The target was the uncharacterized deaminase in the luxG 3' region of Aliivibrio fischeri.

Target sequence: MISKWAKRFFQMAELVGSWSKDPSTQVGAVITKHNRIVSVGFNGYPHGVSDSADTDEREIKYLKTLHAEENAILFAKRDLEGCDIWVTHFPCPNCAAKIIQTGISKVYCPEQTEDFLSRWGEKIQVSQDMFSQAGVEVTWLPLDILK

Starting minibinder sequence: DAAAVGLRGAIRALRATGDPEILRQIRRVRVAFRRARKETVRRAAFVLDNLAANPDNEENYDAFLRQLRRFPPRDAAVLRETLRSLRRYGERRR

Predicted complex (target, then binder):
Amino acid sequence: MISKWAKRFFQMAELVGSWSKDPSTQVGAVITKHNRIVSVGFNGYPHGVSDSADTDEREIKYLKTLHAEENAILFAKRDLEGCDIWVTHFPCPNCAAKIIQTGISKVYCPEQTEDFLSRWGEKIQVSQDMFSQAGVEVTWLPLDILK
Amino acid sequence: DAAAVGLRGAIRALRATGDPEILRQIRRVRVAFRRARKETVRRAAFVLDNLAANPDNEENYDAFLRQLRRFPPRDAAVLRETLRSLRRYGERRR
């Protein structure tokens, strides 16, 4: 049974993700400890890096873009040992490595769309393998219950 | 293919438990997943992987049960038995 706090934190992750200017995918992340908000993040360019109408090819955009999890971790400005992270999309391997290295112990993620899994499933299996080996617990949330 | 990768990961996690009940079921689990649609495997394999790693996570039992609806009844029954074995494995570890 989904707790009241889990619904609140996932709703916040979705809200934060809605602030992303990314034309394809808006991703949100919330870090908590003891049911208190520690940090939030959404995917986007670093502060001061232009998001002008310059023709950014998809590959260039990916190189410039910080992931929501990365931003949440970077902006926390504190020790994250034992924290939880709530994400709208399952972490990529690079973000999974950072989640592990900071000591975040629990990841909460909603069931992902078939489109996402077909595109990213092989890469995120690497993330799953790392979480399992490092003892980071992953909890799968029902997407429709959180609405 | 994400489905094949996910299945290998889930089987590896089940084997890593070292639990005799779970080990006896691996062949049937593999067959059930190989008969399922790729979409179902992609979702269900991740959850099963996580359950084997953290069998005390109650939300993931619910998550896996949501995927069982997409398996043929005979295969779903095999997978339900594995969930029961995982729960007992988790209880023994506490």
């Amino acid at each position: 049974m989904i707790s009241k706090w889990a619904k609140r934190f996932f709703q916040m992750a979705e809200l934060v993700g809605s602030w992303s200017k990314d034309p394809s995918t808006q991703v949100g992340a919330v870090i908590t400890k003891h049911n208190r908000i520690v940090s939030v993040g959404f995917n986007g360019y670093p502060h001061g890096v232009s998001d002008s109408a310059d023709t950014d090819e998809r590959e260039i955009k990916y190189l410039k873009t910080l992931h929501a999890e990365e931003n949440a971790i970077l902006f926390a400005k504190r020790d994250l040992e034992g924290c939880d992270i709530w994400v709208t999309h399952f972490p990529c391997p690079n973000c999974a490595a950072k989640i592990i290295q900071t000591g975040i112990s629990k990841v909460y993620c909603p069931e992902q769309t078939e489109d996402f899994l077909s595109r990213w499933g092989e890469k995120i299996q690497v993330s799953q393998d790392m979480f399992s080996q490092a003892g980071v617990e992953v909890t799968w949330l029902p997407l429709d219950i959180l609405k | 293919d994400a489905a094949a990768v996910g299945l290998r990961g889930a089987i590896r996690a089940l084997r890593a438990t070292g639990d005799p009940e779970i080990l006896r079921q691996i062949r049937r689990v593999r067959v059930a997943f190989r008969r399922a649609r790729k979409e179902t495997v992609r979702r269900a394999a991740f959850v099963l992987d996580n359950l084997a790693a953290n069998p005390d996570n109650e939300e993931n039992y619910d998550a896996f049960l949501r995927q069982l609806r997409r398996f043929p009844p005979r295969d779903a029954a095999v997978l339900r038995e594995t969930l029961r074995s995982l729960r007992r494995y988790g209880e023994r570890r506490r």

All structures and binding effects here came from computation, and none was measured.

## Mutant 1: R42F, A53Y, R66N

Together, R42F, A53Y and R66N made the binder far less likely to bind, by the model, so the start remained the incumbent, or best design so far. On binder helix 3, F42 still touched target L117 and S118 but lost the arginine's salt bridge to E114, while Y53 added a hydrogen bond to the target S132 backbone. On helix 4, N66 traded a salt bridge to target E111 for a hydrogen bond to D144. Removing positive charges from this acidic region may have outweighed the gains.

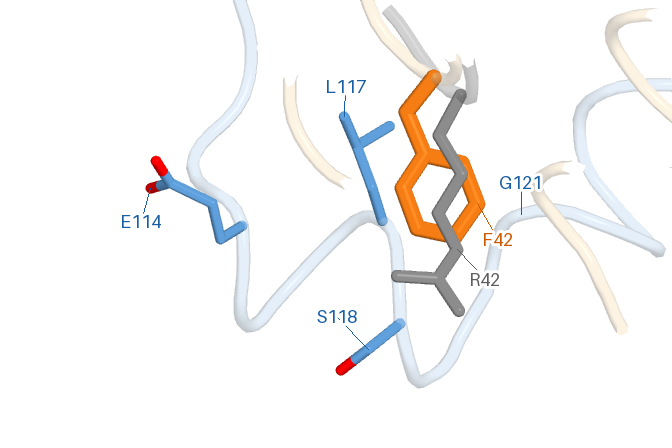
R42F with target E114, L117, S118 and G121, showing the old side chain in gray, the new one in orange and target residues in blue. Throughout, dashed lines are the polar contacts of just the one model drawn; the text goes by what most predictions agree on, which may be fewer bonds.

## Mutant 2: R43Q

The calculation strongly disfavored R43Q. Binder R43, on helix 3, had hydrogen-bonded to the backbone of target Q112 and rested against L117. With glutamine there, the binder could not be placed reliably. Glutamine can also donate hydrogen bonds, so the missing ingredient was probably arginine's reach or charge.

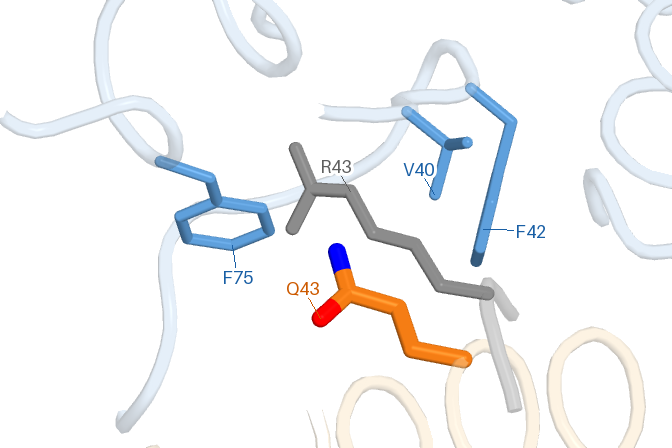
R43Q with target V40, F42 and F75, the old binder overlaid on the new pose.

## Mutant 3: F46L, N54H, E59L

F46L, N54H and E59L were jointly favored by the calculation, and all three were carried forward. On binder helix 3, L46 kept contact with target Q125 and W140 and picked up Q128, giving up L117, G121 and I124. Loop residue H54 lay against target E137, as the asparagine had. On helix 4, L59 touched target I2 and T139, where glutamate had touched M1 and T139. Leucine may have suited that partly nonpolar patch better than a charge, but this mutant alone could not assign the credit.

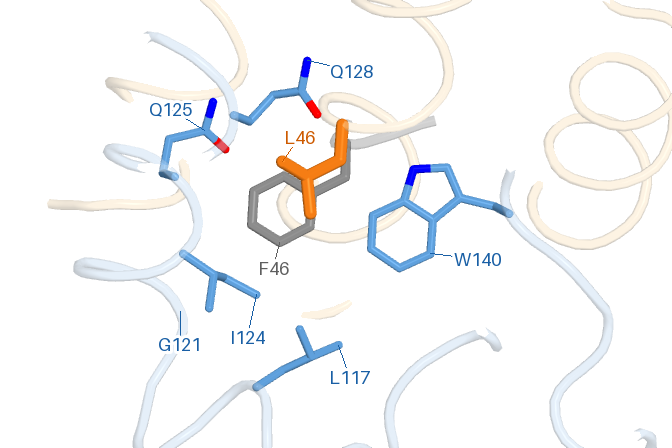
F46L among target L117, G121, I124, Q125, Q128 and W140.

## Mutant 4: V5Q, L46Q, R66I

With V5Q, L46Q and R66I, the model rated binding much less likely than for the new incumbent. Binder V5, on helix 1, had touched target Q125, L46 had sat against target W140, and R66 had formed a salt bridge with target E111. No dependable pose emerged. Making two nonpolar contact residues polar could have hurt, as could removing the charge.

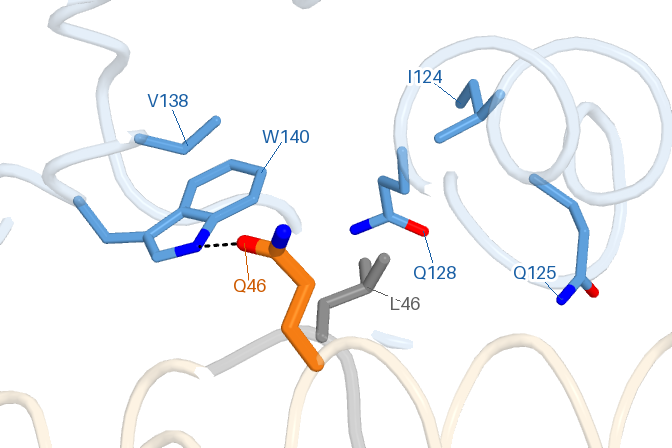
L46Q near target I124, Q125, Q128, V138 and W140.

## Mutant 5: L59F, N60L, Q67Y

The helix 4 replacements L59F, N60L and Q67Y were heavily disfavored by the calculation. In the incumbent, L59 touched target I2 and T139, N60 hydrogen-bonded to the backbone of target V138 and W140, and Q67 hydrogen-bonded to target E111. The mutant's placement was too uncertain to give new contacts. A leucine side chain cannot make N60's bonds, though crowding by either new ring was also possible.

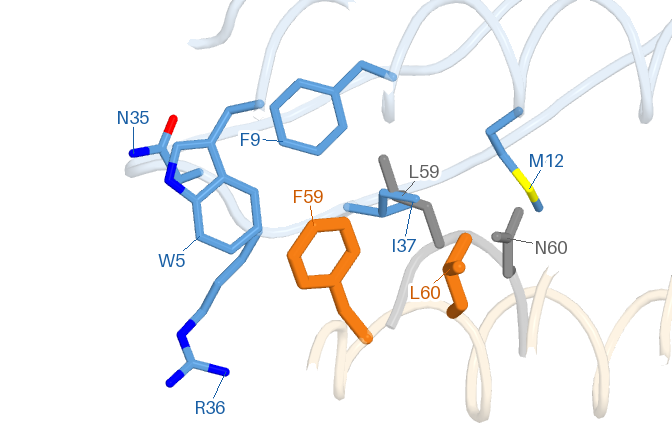
L59F and N60L with target W5, F9, M12, N35, R36 and I37, the old binder overlaid on the new pose.

## Mutant 6: N50S

N50S alone left the binder far less likely to bind, by the model. From helix 3, binder N50 had hydrogen-bonded to both target Q128 and the V138 backbone, linking a target helix and strand. The serine version had no trustworthy pose. Its shorter side chain probably could not span those partners, despite being polar.

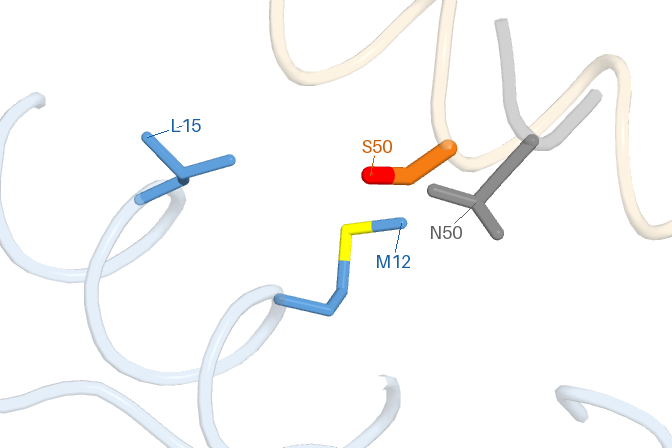
N50S with target M12 and L15, the old binder overlaid on the new pose.

## Mutant 7: H54N

Restoring the starting residue with H54N was strongly disfavored by the calculation. Both side chains lay against target E137, so the local contacts did not explain the drop. Elsewhere, binder R43 lost its bond to the target Q112 backbone, although both R42 and R43 of the binder gained salt bridges. This reversal isolated one replacement from mutant 3 and showed that histidine mattered to the prediction, at least alongside L46 and L59.

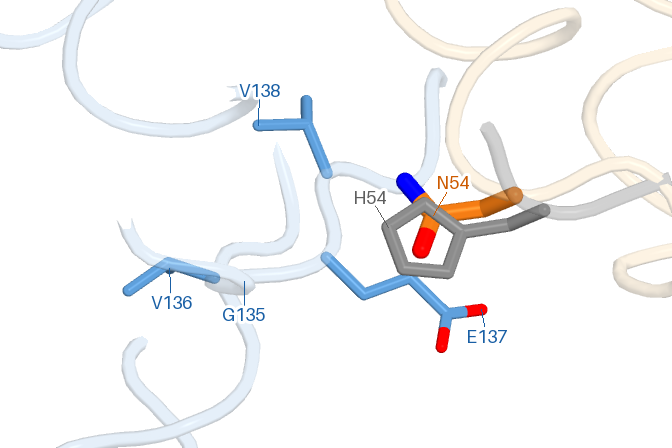
H54N beside target G135, V136, E137 and V138.

## Mutant 8: H54R

By the model, H54R was much less likely to bind than the incumbent. Arginine might seem a natural partner for target E137, which the histidine had touched, but no reliable complex was predicted. Taken with the asparagine result, this suggested that the compact ring mattered more than polarity or positive charge alone.

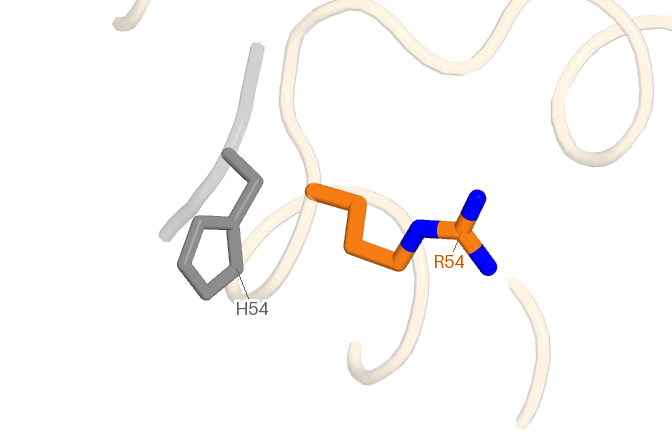
H54R, the old binder overlaid on the new pose, with no target residue near enough to draw.

## Mutant 9: R66I

The calculation came out firmly against R66I on its own. Binder R66 had paired with target E111, leaned on P142 and hydrogen-bonded to the W140 backbone. Isoleucine could supply neither polar interaction, and its pose was uncertain. This replacement was therefore enough to cause a large loss without the other two from mutant 4.

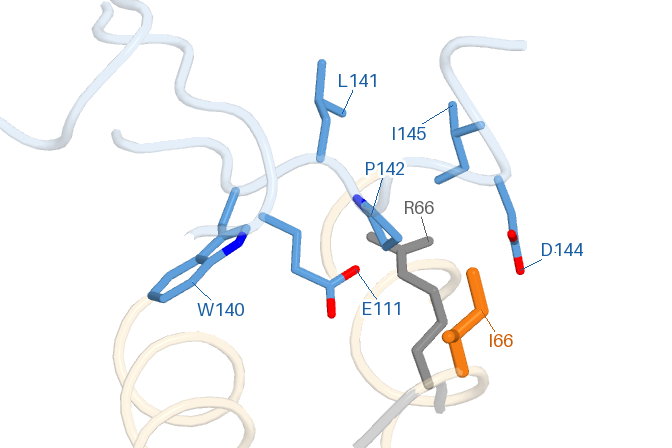
R66I with target E111, W140, L141, P142, D144 and I145.

## Mutant 10: R43K, H54L, R66M

Combining R43K, H54L and R66M made binding far less likely in the model. The replaced residues had engaged target Q112, E137 and E111, respectively, and the mutant could not be positioned with confidence. Lysine kept a charge and methionine a long flexible chain, but neither has arginine's branched hydrogen-bonding tip. With the histidine ring also gone, the causes could not be separated.

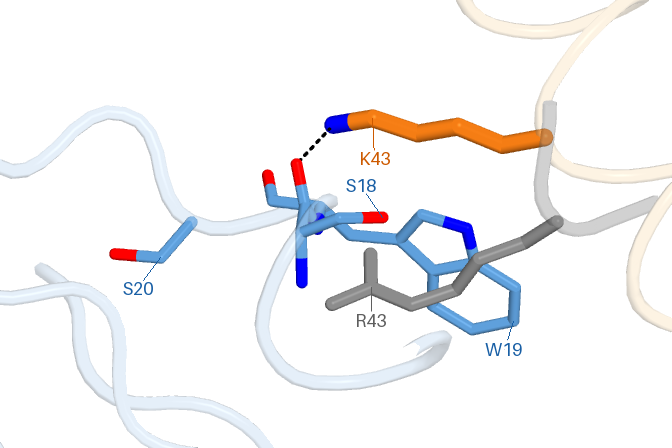
R43K with target S18, W19 and S20, the old binder overlaid on the new pose.

## Mutant 11: R66L

R66L was sharply disfavored by the calculation. Like isoleucine, leucine had no way to reproduce the salt bridge to target E111 or the side-chain bond to the W140 backbone, and it yielded no convincing pose. Every replacement tried at binder position 66 removed the positive charge, consistent with a need for arginine's polar end.

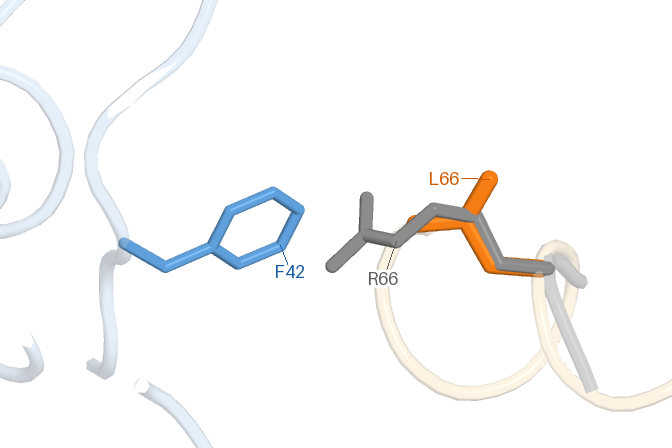
R66L with target F42, the old binder overlaid on the new pose.

## Mutant 12: N60F

The model judged N60F far less likely to bind. The amide of binder N60 had bonded to the target backbone at V138 and W140, and with phenylalanine the binder's position became unreliable. Exposed backbone groups on a strand need polar partners, so a bulky ring probably both removed bonds and obstructed a close fit. The leucine in mutant 5 had lacked the same bonding ability.

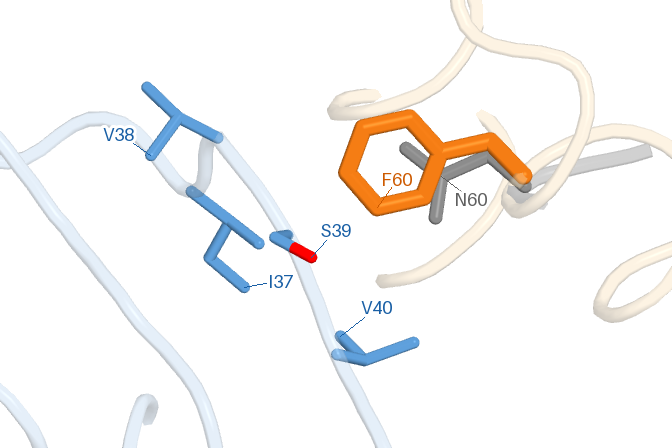
N60F with target I37, V38, S39 and V40, the old binder overlaid on the new pose.

## Mutant 13: R43L

R43L was disfavored by the calculation. Where binder R43 had contacted target Q112 and L117, the binder now adopted a different pose, with L43 against target M12, L15, V16 and W19. Those nonpolar neighbors suit leucine chemically, but they belonged to another patch of the target and were no evidence of a better fit at the original site.

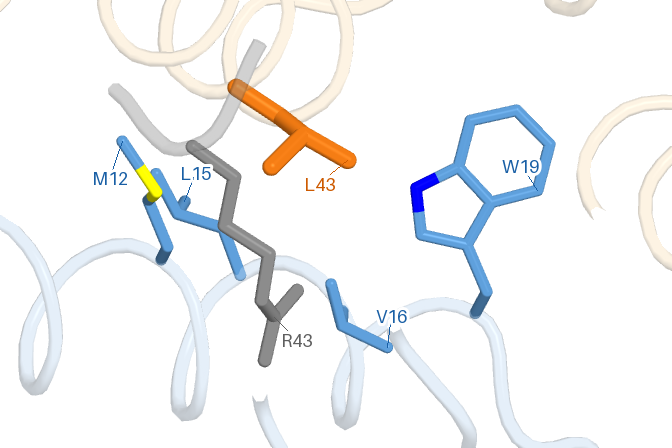
R43L with target M12, L15, V16 and W19, the old binder overlaid on the new pose.

## Mutant 14: G6F

G6F made the binder more likely to bind, by the model, and this mutant became the incumbent. On binder helix 1, glycine had only grazed target Q125. Phenylalanine lay across target G121, E122 and Q125, and its backbone hydrogen-bonded to Q125. Because target G121 has no side chain, it plausibly left room for a ring on the helix surface. Replacing the binder's glycine may also have steadied helix 1.

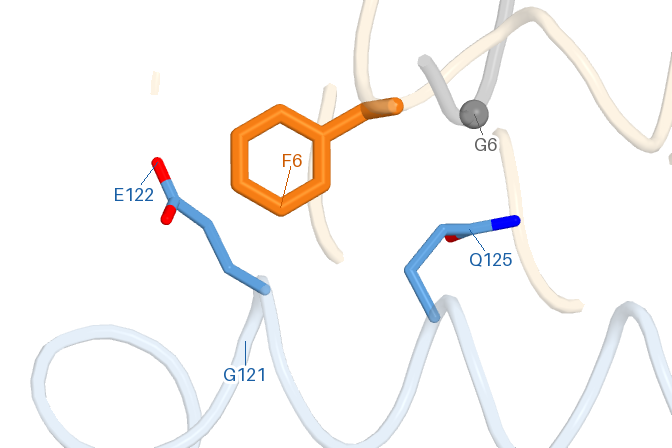
G6F with target G121, E122 and Q125.

## Mutant 15: R43M, D49N, N50S

Against the new incumbent, the calculation strongly disfavored R43M, D49N and N50S together. Binder M43 kept contact with target L117 but lost the E111 salt bridge and the Q112 backbone bond. Further along helix 3, N49 no longer hydrogen-bonded to target S132, and S50 lost target V138, only brushing Q128 and W140. The pose shifted as well. Removing binder D49's negative charge near target D129 might have helped, but any benefit was hidden, and N50S had already been costly alone.

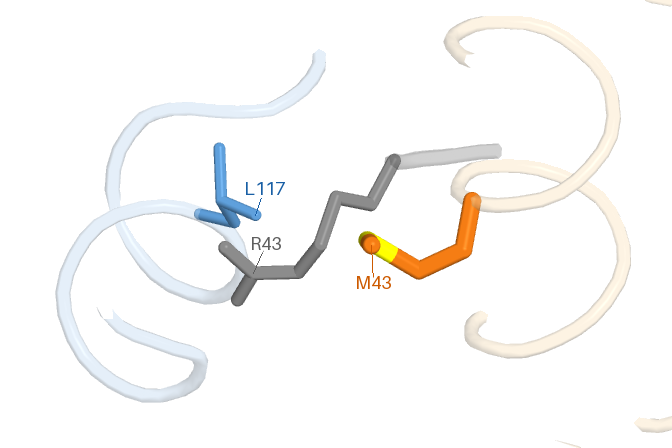
R43M with target L117, the old binder overlaid on the new pose.

## Mutant 16: V47Y

Binding became much less likely with V47Y, according to the model. Both valine and tyrosine on binder helix 3 touched target W140, but other contacts changed: binder F6 lost target G121 and E122, and binder R12 lost its salt bridge to target D129. Binder R42 gained contacts with target E122 and Q125. Accommodating the larger ring may have disturbed how helix 1 met the target.

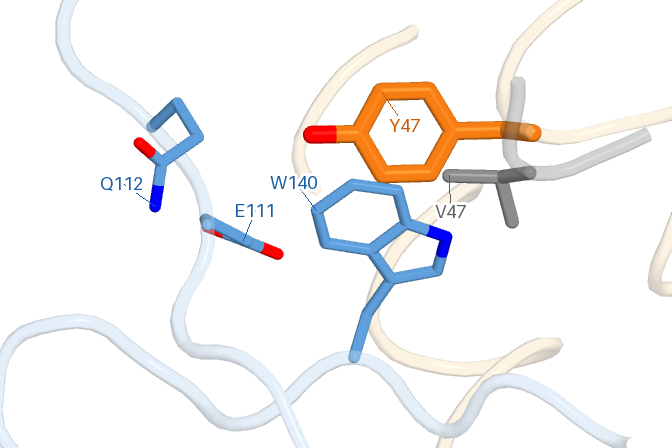
V47Y near target E111, Q112 and W140.

## Mutant 17: A53L

The calculation favored A53L, which was added to the incumbent. Alanine at the end of binder helix 3 had scarcely reached target S132, whereas leucine settled against it. Binder F6 also gained target L117 and I124 while losing E122, among other small rearrangements. Leucine probably filled spare room at the edge of the interface. Tyrosine had reached S132 too, in mutant 1, but the accompanying arginine replacements prevented a fair comparison.

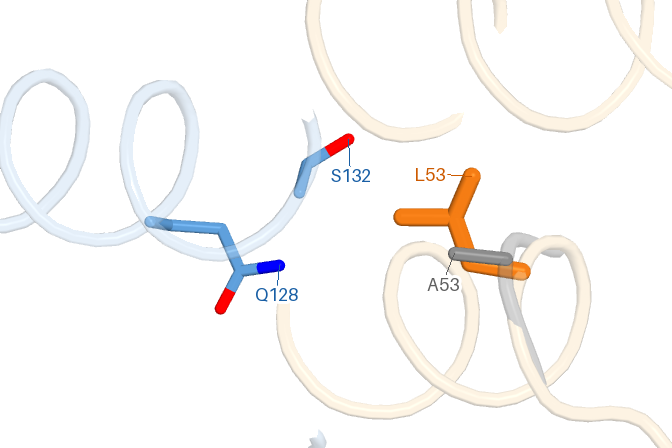
A53L beside target Q128 and S132.

## Mutant 18: N50H

With N50H, the binder was far less likely to bind, by the model. In this incumbent, N50 hydrogen-bonded to target Q128 and rested on V138, while the histidine version gave no credible placement. Since smaller serine and larger histidine both fared poorly, the site seemed to need asparagine's particular length and amide geometry.

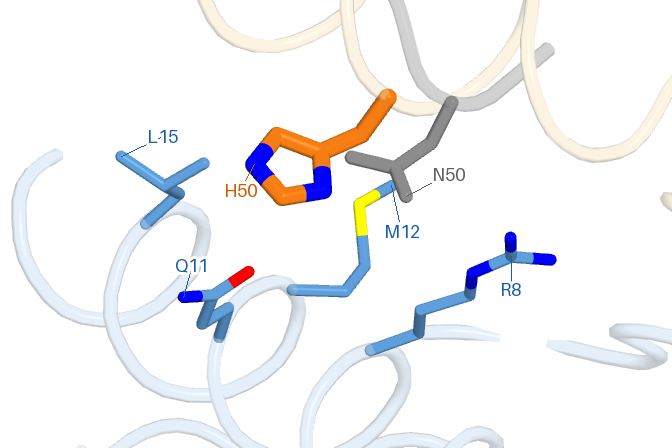
N50H with target R8, Q11, M12 and L15, the old binder overlaid on the new pose.

## Mutant 19: A2L, V5S, Q67H

A2L, V5S and Q67H were disfavored as a set by the calculation. Binder L2 touched target G121 just as alanine had, and H67 retained a hydrogen bond to target E111, but S5 kept little of valine's contact with target Q125. Binder F6 and R42 also lost target L117, though binder R43 gained it. Looser packing along the target helix was a possible cause, with no single replacement identifiable as responsible.

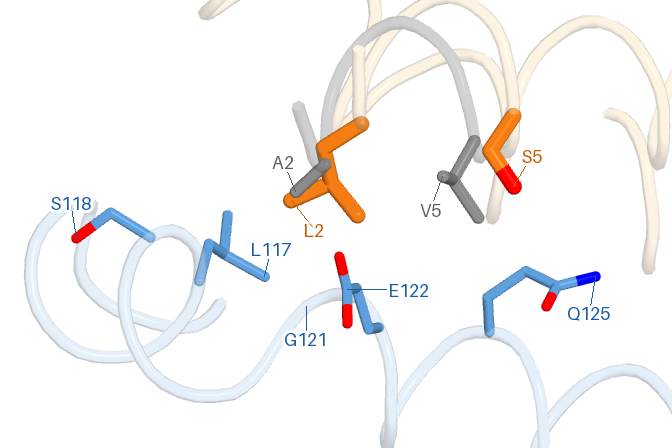
A2L and V5S with target L117, S118, G121, E122 and Q125.

## The overall best and what the predictions favored

Mutant 17 finished as the best design, carrying G6F, F46L, A53L, N54H and E59L. By the model, it was far more likely to bind than the start, and its interface was predicted with confidence.

Final sequence: DAAAVFLRGAIRALRATGDPEILRQIRRVRVAFRRARKETVRRAALVLDNLALHPDNELNYDAFLRQLRRFPPRDAAVLRETLRSLRRYGERRR

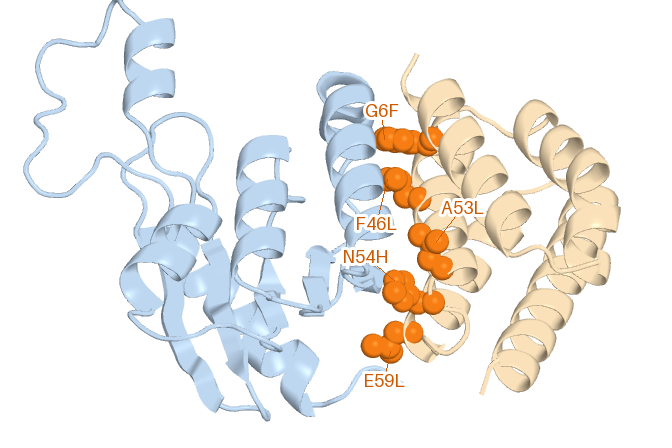
The whole final complex, with the target in pale blue, the binder in pale orange and side chains that differ from the start as orange spheres.

Along the target helix from L117 to S132 and at nearby W140, the predictions favored nonpolar side chains sized to the available space. Single replacements supported an aromatic ring at binder position 6, leucine at 53 and compact valine at 47. Leucines at 46 and 59 belonged to the best design but were never tested alone.

The favored polar contacts were more specific. Binder arginines at 43 and 66 served the acidic region around target E111 and E114, with R43 also bonding to the target Q112 backbone. Asparagines at 50 and 60 engaged target Q128 and the strand from V138 to W140, and histidine was preferred at 54, beside target E137. The final interface also paired binder R12 with target D129, R42 with target E114, N57 with target E137 and T139, and Q67 with target E111, though their individual worth was not isolated.

The predictions argued against removing the charge at binder position 43 or 66, resizing N50, making N60 hydrophobic, exchanging H54 for asparagine or arginine, or enlarging V47 to tyrosine. They favored keeping that polar network and adding bulk where a very small binder residue had only just reached the target.